# Mutating a nanobody against a Bacillaceae SLAP domain-containing protein

The starting design is a 122-residue nanobody (VHH) that engages its target, a SLAP domain-containing protein from Bacillaceae, through all three CDR loops.

Target, possibly a single domain of the protein: MQNLTFESAWSKTISNKDRKQIERAFSDAVFDTVNSIYLSPLWQAINHKNHLLITVLIHNTTQQDLSFHNTKMRYIEGNQIVAEHSFTIPSLVIEPQTSMPWTFIFPVDSMRIRAALKNGKLEIVDSE

Starting nanobody: QVQLVETGGGLVQAGGSLRLSCAASGNLSDFFSLGWYRQAPGKQRELVAAIIQGDFIDYADSVQGRFTISRDNAKNAVYLQMNSLTPEDTAVYFCNAGRRLSGRGLFEPDYWGQGTQVTVSS

Numbering runs sequentially along each chain and follows no antibody scheme. The structures and binding effects described here are plausible, but they are computed and have not been measured.

In CDR1, Asp30 hydrogen-bonds to target Ser8 and forms a salt bridge with target Lys12. In CDR2, Gln53 hydrogen-bonds to the target's Trp10 and Thr103 backbone and rests on its Trp102. Asp55 meets target Ile89 and Ser91, while Ile52 and Phe56 lie against target Ile105, with Phe56 also reaching target His51. In CDR3, Arg99 leans on target Thr13, and the Gly103 backbone hydrogen-bonds to target Asp18.

Each round mutates the baseline, the best design up to that point, and is compared with it.

## Round 1: Arg99Gln

With Arg99Gln in CDR3, the modelled interaction gets weaker. Arginine lies against target Thr13, and the shorter, neutral glutamine may replace that contact poorly. The variant cannot be placed reliably, so the cause is uncertain. The baseline stays.

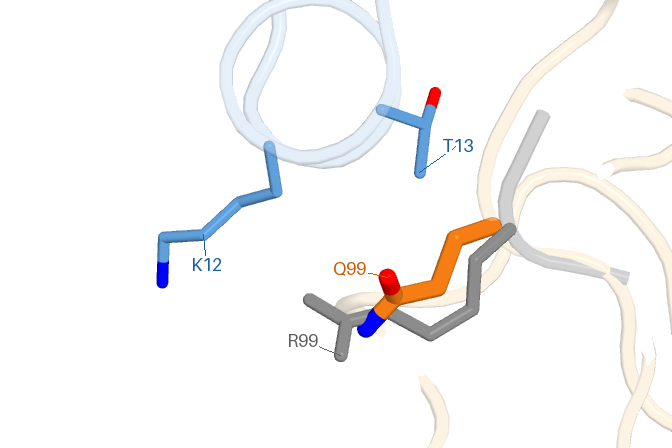
Arg99Gln overlaid on the baseline pose near target Lys12 and Thr13, with the old side chain gray, the new one orange and target residues blue. The close-ups each come from a single predicted structure, whose polar contacts are dashed; the description keeps to bonds found in a majority of the models.

## Round 2: Asp55Phe

Asp55Phe in CDR2 weakens the modelled interaction and is dropped. Aspartate touches target Ile89 and hydrogen-bonds to target Ser91. A phenyl ring cannot make that bond and needs more room, though no dependable pose shows whether either matters.

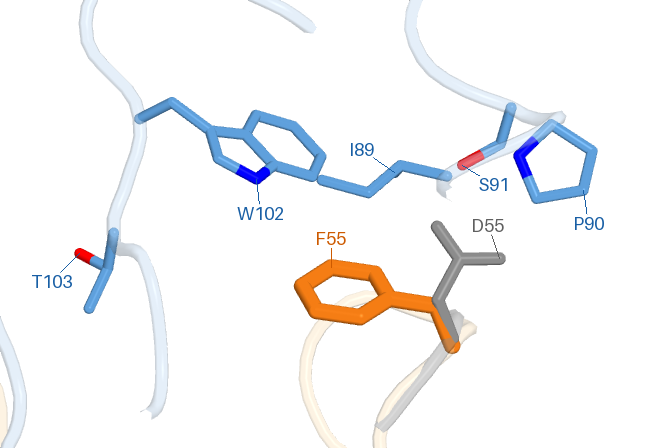
Asp55Phe overlaid on the baseline pose near target Ile89, Pro90 and Ser91.

## Round 3: Leu106Asp

After Leu106Asp in CDR3, the modelled interaction gets stronger. Leucine only grazes target Asn47 and Leu53, whereas aspartate settles against Leu53. A small polar residue may suit this spot better than a poorly buried hydrophobic one, although the contact alone does not explain the gain. Asp106 enters the baseline.

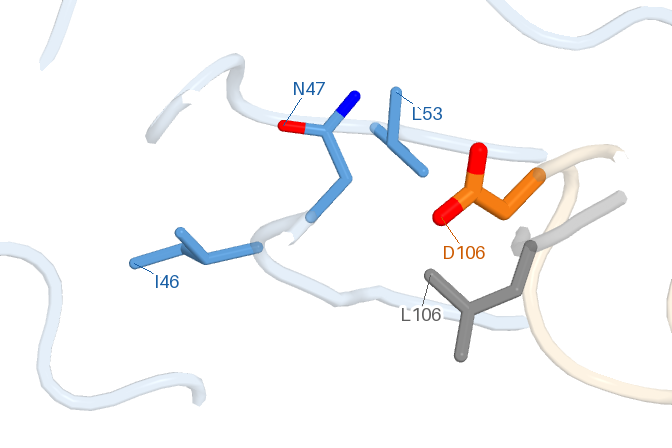
Leu106Asp beside target Ile46, Asn47 and Leu53.

## Round 4: Arg100Pro and Gly105Leu

Together, Arg100Pro and Gly105Leu make the modelled interaction weaker. In the baseline, Arg100 rests on target Trp10 and pairs with target Asp18, while Gly105 skims target Leu53, Thr55 and Thr103. Proline removes the charge and constrains the CDR3 backbone, but the variant's pose is uncertain and either mutation could be responsible. Neither is kept.

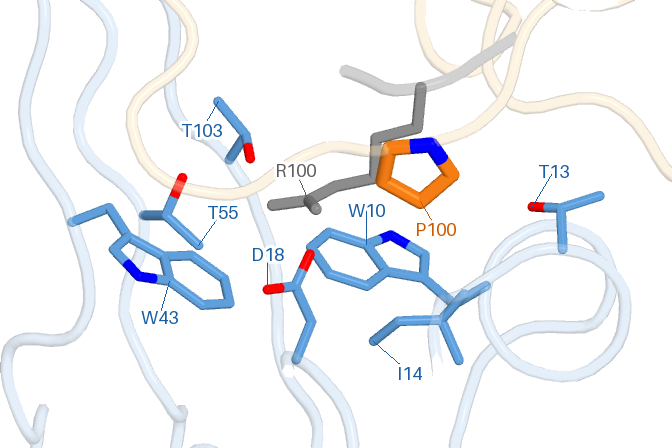
Arg100Pro with target residues including Trp10, Asp18 and Trp43.

## Round 5: Phe31Leu and Arg104Trp

The pair Phe31Leu and Arg104Trp leaves the modelled interaction much weaker and is discarded. Phe31 in CDR1 hardly reaches target Ala9, and Arg104 in CDR3 only brushes target Ala45, Ile46 and Leu53. Such light contacts do not explain the loss, and the variant has no trustworthy pose.

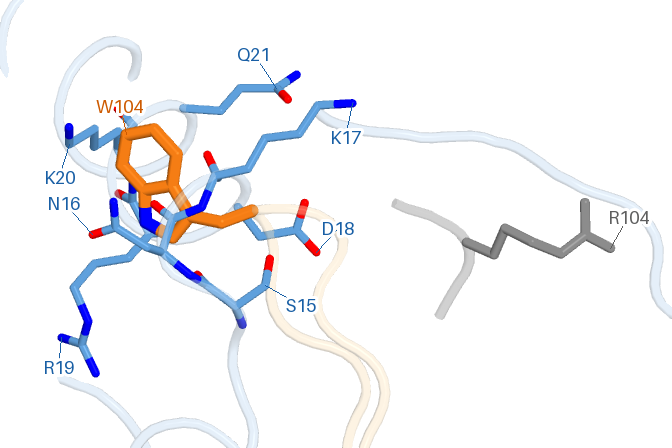
Arg104Trp overlaid on the baseline pose near target residues Ser15 to Gln21.

## Round 6: Gly54Ile and Gly103Arg

When Gly54Ile and Gly103Arg are combined, the modelled interaction gets stronger. Position 54 in CDR2, previously without a lasting contact, now lays isoleucine against target Trp102. At 103, a backbone hydrogen bond to target Asp18 gives way to a salt bridge with it, a hydrogen bond to target Gln21 and packing on target Trp43.

These additions apparently outweigh the loss of the Ile52 contact with target Ile105 and the Asp55 bond to target Ser91. This round cannot divide the credit, and both mutations join the baseline.

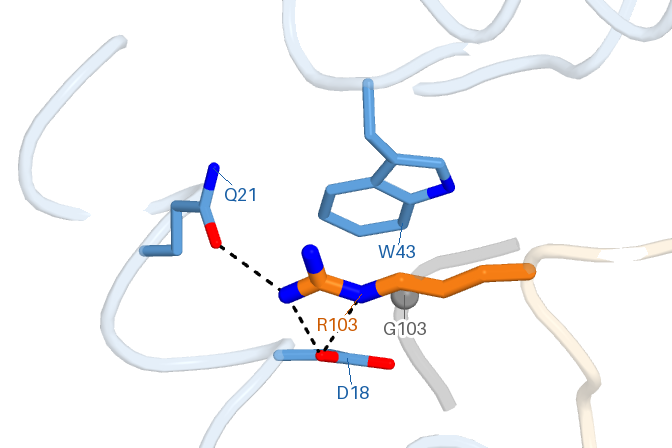
Gly103Arg beside target Asp18, Gln21 and Trp43.

## Round 7: Leu101Glu

Leu101Glu in CDR3 makes the modelled interaction much weaker. Leucine lies on the ring of target Trp10, where a carboxylate would probably be costly to bury and might also be repelled by nearby target Asp18. No reliable pose is available to check this. Leu101 stays.

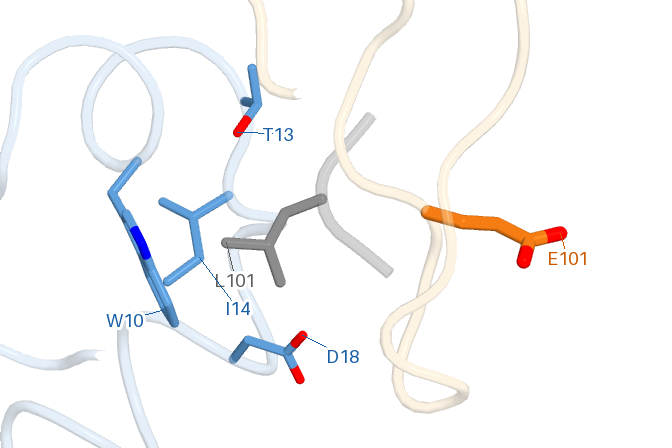
Leu101Glu overlaid on the baseline pose near target Trp10, Thr13, Ile14 and Asp18.

## Round 8: Ser29His and Arg103Ser

With Ser29His and Arg103Ser, the modelled interaction weakens sharply. Ser29 in CDR1 shares a main-chain hydrogen bond with target Ala9, whereas histidine only skims target Glu7, Ser8 and Ala9. Ser103 hydrogen-bonds to target Asp18 and touches target Trp43, which binder Arg104 now also reaches, but the salt bridge and the bond to target Gln21 are gone. Either site could account for the loss, and the baseline is unchanged.

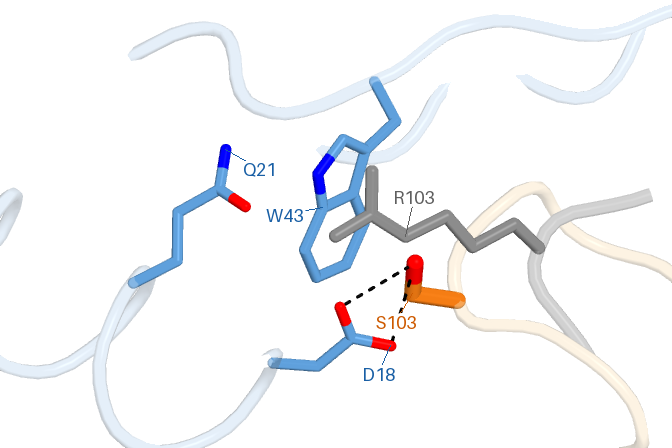
Arg103Ser beside target Asp18, Gln21 and Trp43.

## Round 9: Asp55Gly and Arg99Ser

A much weaker modelled interaction follows Asp55Gly and Arg99Ser. Both trim side chains that lean on the target, Asp55 on its Ile89 and Arg99 on its Thr13. Lost packing is a reasonable guess, but the variant's placement is unresolved. The pair is set aside.

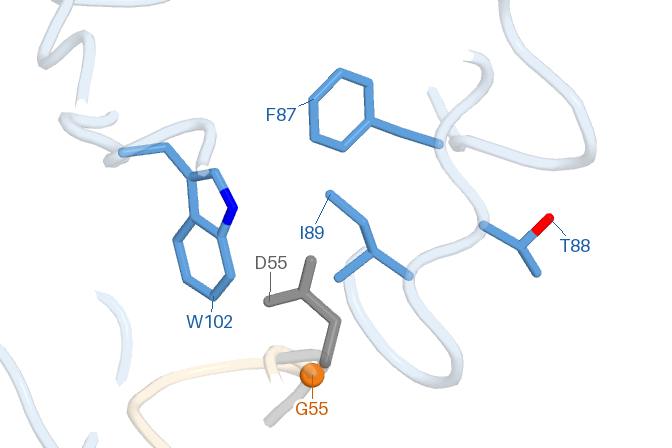
Asp55Gly overlaid on the baseline pose near target Phe87, Thr88, Ile89 and Trp102.

## Round 10: Phe31His and Arg103Ile

Phe31His with Arg103Ile also leaves the modelled interaction much weaker, so neither is retained. Phe31 has just a glancing contact with target Ala9. Isoleucine at 103 could not reproduce arginine's polar bonds to target Asp18 and Gln21, which makes it a suspect, though no firm pose emerges and the two effects cannot be separated.

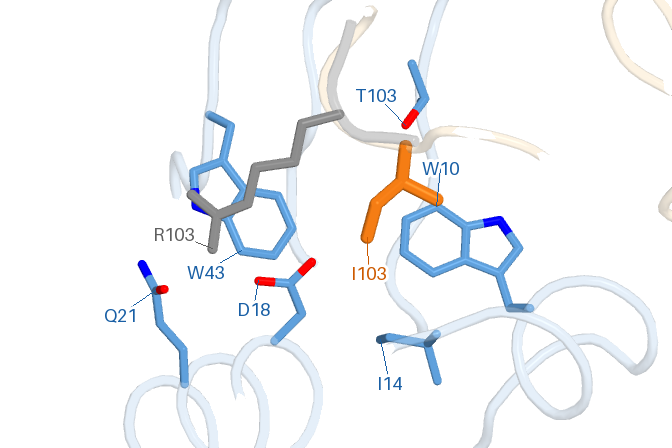
Arg103Ile with target residues including Asp18, Gln21 and Trp43.

## Round 11: Phe32Ser and Phe56Met

On introducing Phe32Ser and Phe56Met, the modelled interaction gets much weaker. Phe32 in CDR1 covers target Thr13, and Phe56 in CDR2 sits against target His51 and Ile105. Small serine and flexible methionine may fill these spaces less well than flat rings, although the variant's pose is too doubtful to tell. Both phenylalanines stay.

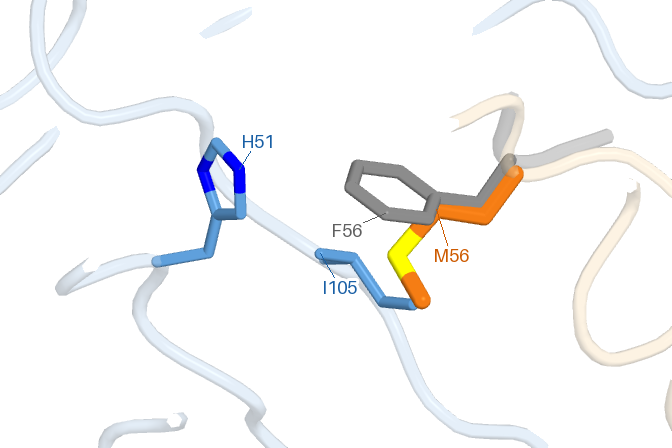
Phe56Met overlaid on the baseline pose near target His51 and Ile105.

## Round 12: Asp106Gly

Asp106Gly alone weakens the modelled interaction greatly. In the current baseline, aspartate hydrogen-bonds to target His48, while glycine keeps no stable contact. The lost bond, perhaps together with a looser loop, is the likely cause, and Asp106 is retained.

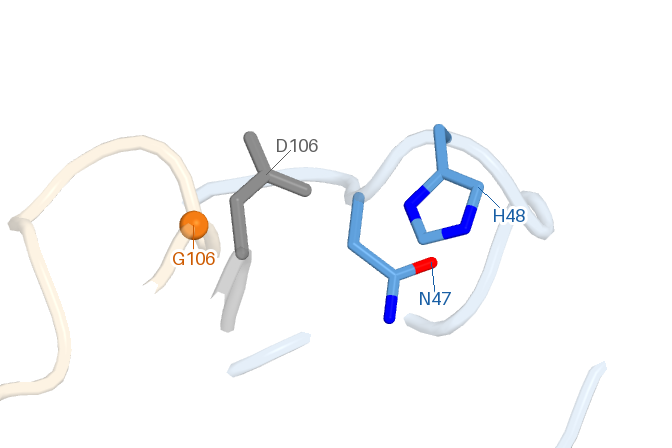
Asp106Gly beside target Asn47 and His48.

## Round 13: Leu101Ile and Arg103Leu

Under Leu101Ile and Arg103Leu, the modelled interaction becomes much weaker. Ile101 still rests on target Trp10. Leu103 lies against target Trp10, Asp18 and Trp43 but loses the salt bridge and the bond to target Gln21. Binder Arg104 takes over the pairing with Asp18 and Ile52 regains target Ile105, evidently without making up the difference. The baseline stands.

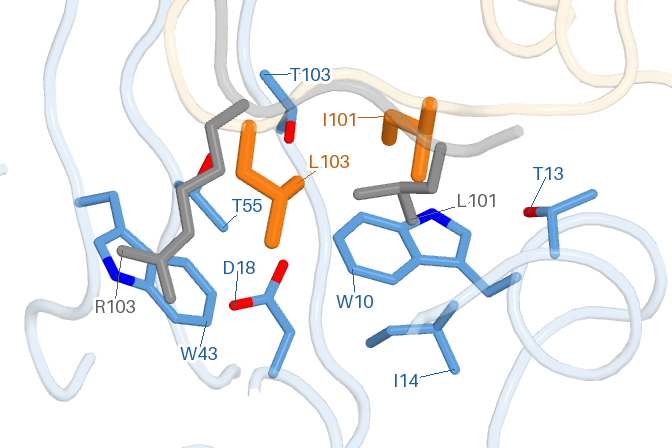
Arg103Leu and Leu101Ile with target residues including Trp10, Thr13, Asp18 and Trp43.

## Round 14: Leu101Ile

By itself, Leu101Ile makes the modelled interaction weaker and is not adopted. Isoleucine keeps the contact with target Trp10 and adds one with target Thr13, so the contacts do not explain the result. Branching next to the backbone may fit this loop less well. The loss is smaller than in round 13, suggesting that Arg103Leu carries its own cost there.

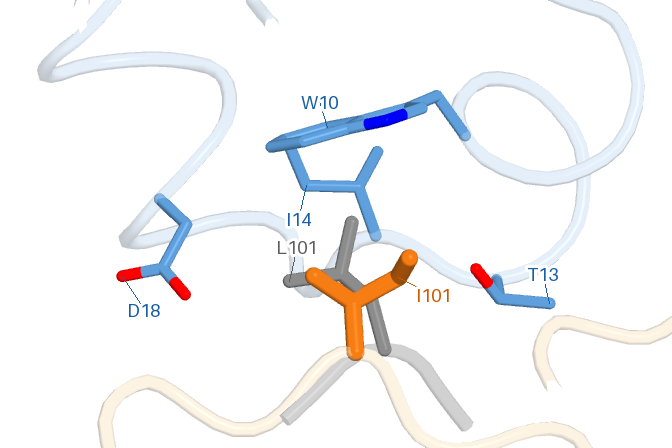
Leu101Ile beside target Trp10, Thr13, Ile14 and Asp18.

## Round 15: Asp30Gln and Arg100Trp

Asp30Gln plus Arg100Trp gives a weaker modelled interaction. Gln30 stays against target Lys12 but lacks aspartate's charge and its hydrogen bond to target Ser8. Arg100, which by now only brushes target Thr13, becomes a tryptophan resting on target Leu53, and binder Asp61 gains a salt bridge with target Lys49. The lost CDR1 bond may matter more than these additions, but it is not tested alone. Both mutations are dropped.

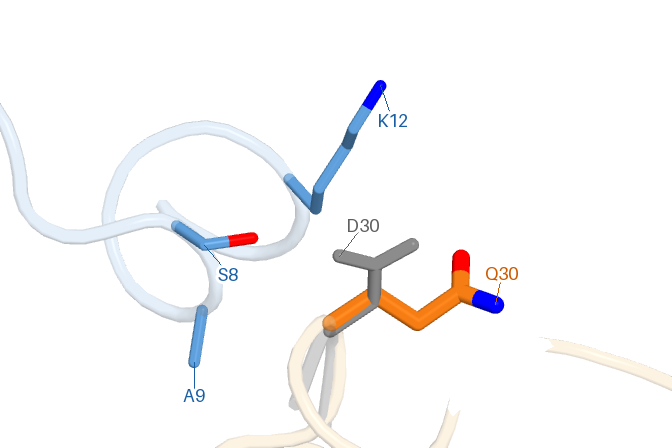
Asp30Gln beside target Ser8, Ala9 and Lys12.

## Round 16: Ile54Gly and Arg103Leu

With Ile54Gly and Arg103Leu, the modelled interaction gets much weaker. The nanobody shifts on the target, and position 54 loses its hold on target Trp102. Leu103 touches target Trp10 and Thr103 in place of Asp18, Gln21 and Trp43. Binder Arg104 moves onto Asp18 and Trp43, and Ile52 returns to target Ile105, but these seem poor substitutes. The baseline keeps Ile54 and Arg103.

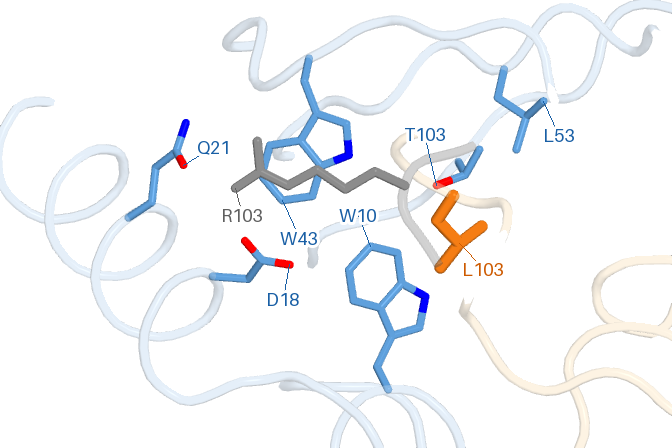
Arg103Leu with target residues including Trp10, Asp18, Trp43 and Thr103.

## Round 17: Arg103Tyr

The single mutation Arg103Tyr weakens the modelled interaction substantially. Tyrosine lies against target Trp10, Asp18 and Trp43, while binder Ile52 and Phe107 pick up target Ile105 and His48, respectively. The salt bridge to Asp18 and the bond to target Gln21 disappear, which suggests that bulk cannot replace arginine's charge and hydrogen bonding. Arg103 remains.

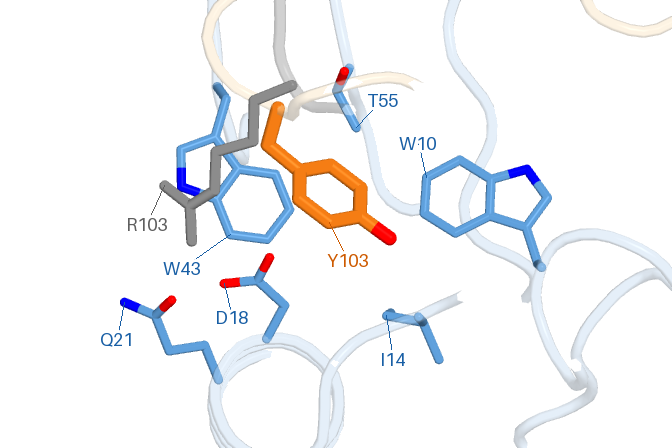
Arg103Tyr with target residues including Trp10, Asp18, Gln21 and Trp43.

## Round 18: Arg99Ile and Gly105Met

With Arg99Ile and Gly105Met, the modelled interaction gets much stronger, and both are kept. Ile99 only grazes target Thr13, where arginine rested more fully. Met105 packs against target Leu53 and Thr103, whereas glycine scarcely reached Leu53. Nearby, binder Arg104 gains a hydrogen bond to the target's Ile46 backbone and a contact with its Asn47, and Asp106 bonds to the target's His48 backbone.

Methionine may fill a gap and help seat the loop, but neither mutation is tested alone. The result also suggests that position 99 needs neither a positive charge nor close packing on Thr13, leaving the loss in round 1 unexplained.

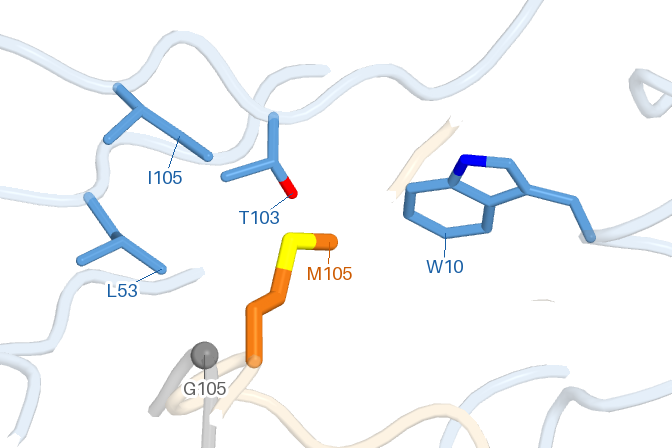
Gly105Met beside target Trp10, Leu53, Thr103 and Ile105.

## The final design

The best design overall comes from round 18 and carries Gly54Ile, Arg99Ile, Gly103Arg, Gly105Met and Leu106Asp. Its interface is predicted with confidence, and its modelled interaction is much stronger than that of the starting nanobody.

Final nanobody: QVQLVETGGGLVQAGGSLRLSCAASGNLSDFFSLGWYRQAPGKQRELVAAIIQIDFIDYADSVQGRFTISRDNAKNAVYLQMNSLTPEDTAVYFCNAGIRLSRRMDFEPDYWGQGTQVTVSS

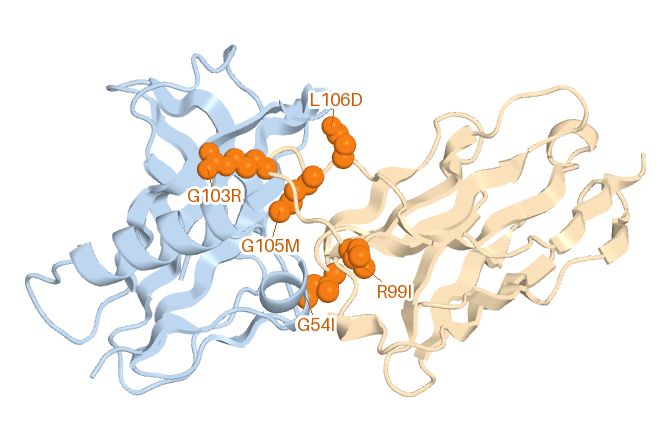
The whole final complex, with the target pale blue, the nanobody pale orange and the side chains that differ from the start as orange spheres.

## What the target wants from a binder

The predictions favor a CDR3 that combines charged anchors with well-fitted nonpolar side chains. Single mutations support arginine at 103 for target Asp18, Gln21 and Trp43, aspartate at 106 for target His48, and leucine at 101 for target Trp10 and Thr13. Methionine at 105, against target Leu53 and Thr103, is favored in combination with isoleucine at 99.

In the final model, CDR2 sets nonpolar Ile54 on target Trp102 and aromatic Phe56 on target His51 and Ile105. Its polar residues contribute too: Gln53 bonds to target Trp10 and Thr103, Asp55 touches target Ile89, and Asp58 and the Tyr59 backbone engage target Lys49. CDR1 holds the target's helix from Ser8 to Thr13 through the Ser29 backbone, Asp30 and the ring of Phe32. Most of these positions are changed only in pairs or not at all, so their individual requirements are less certain.

The predictions argue against an uncharged replacement for Arg103, glutamate or isoleucine at 101, glycine at 106, phenylalanine at 55 and glutamine at 99. They also caution against counting on extra nonpolar packing to repay a lost salt bridge or hydrogen bond.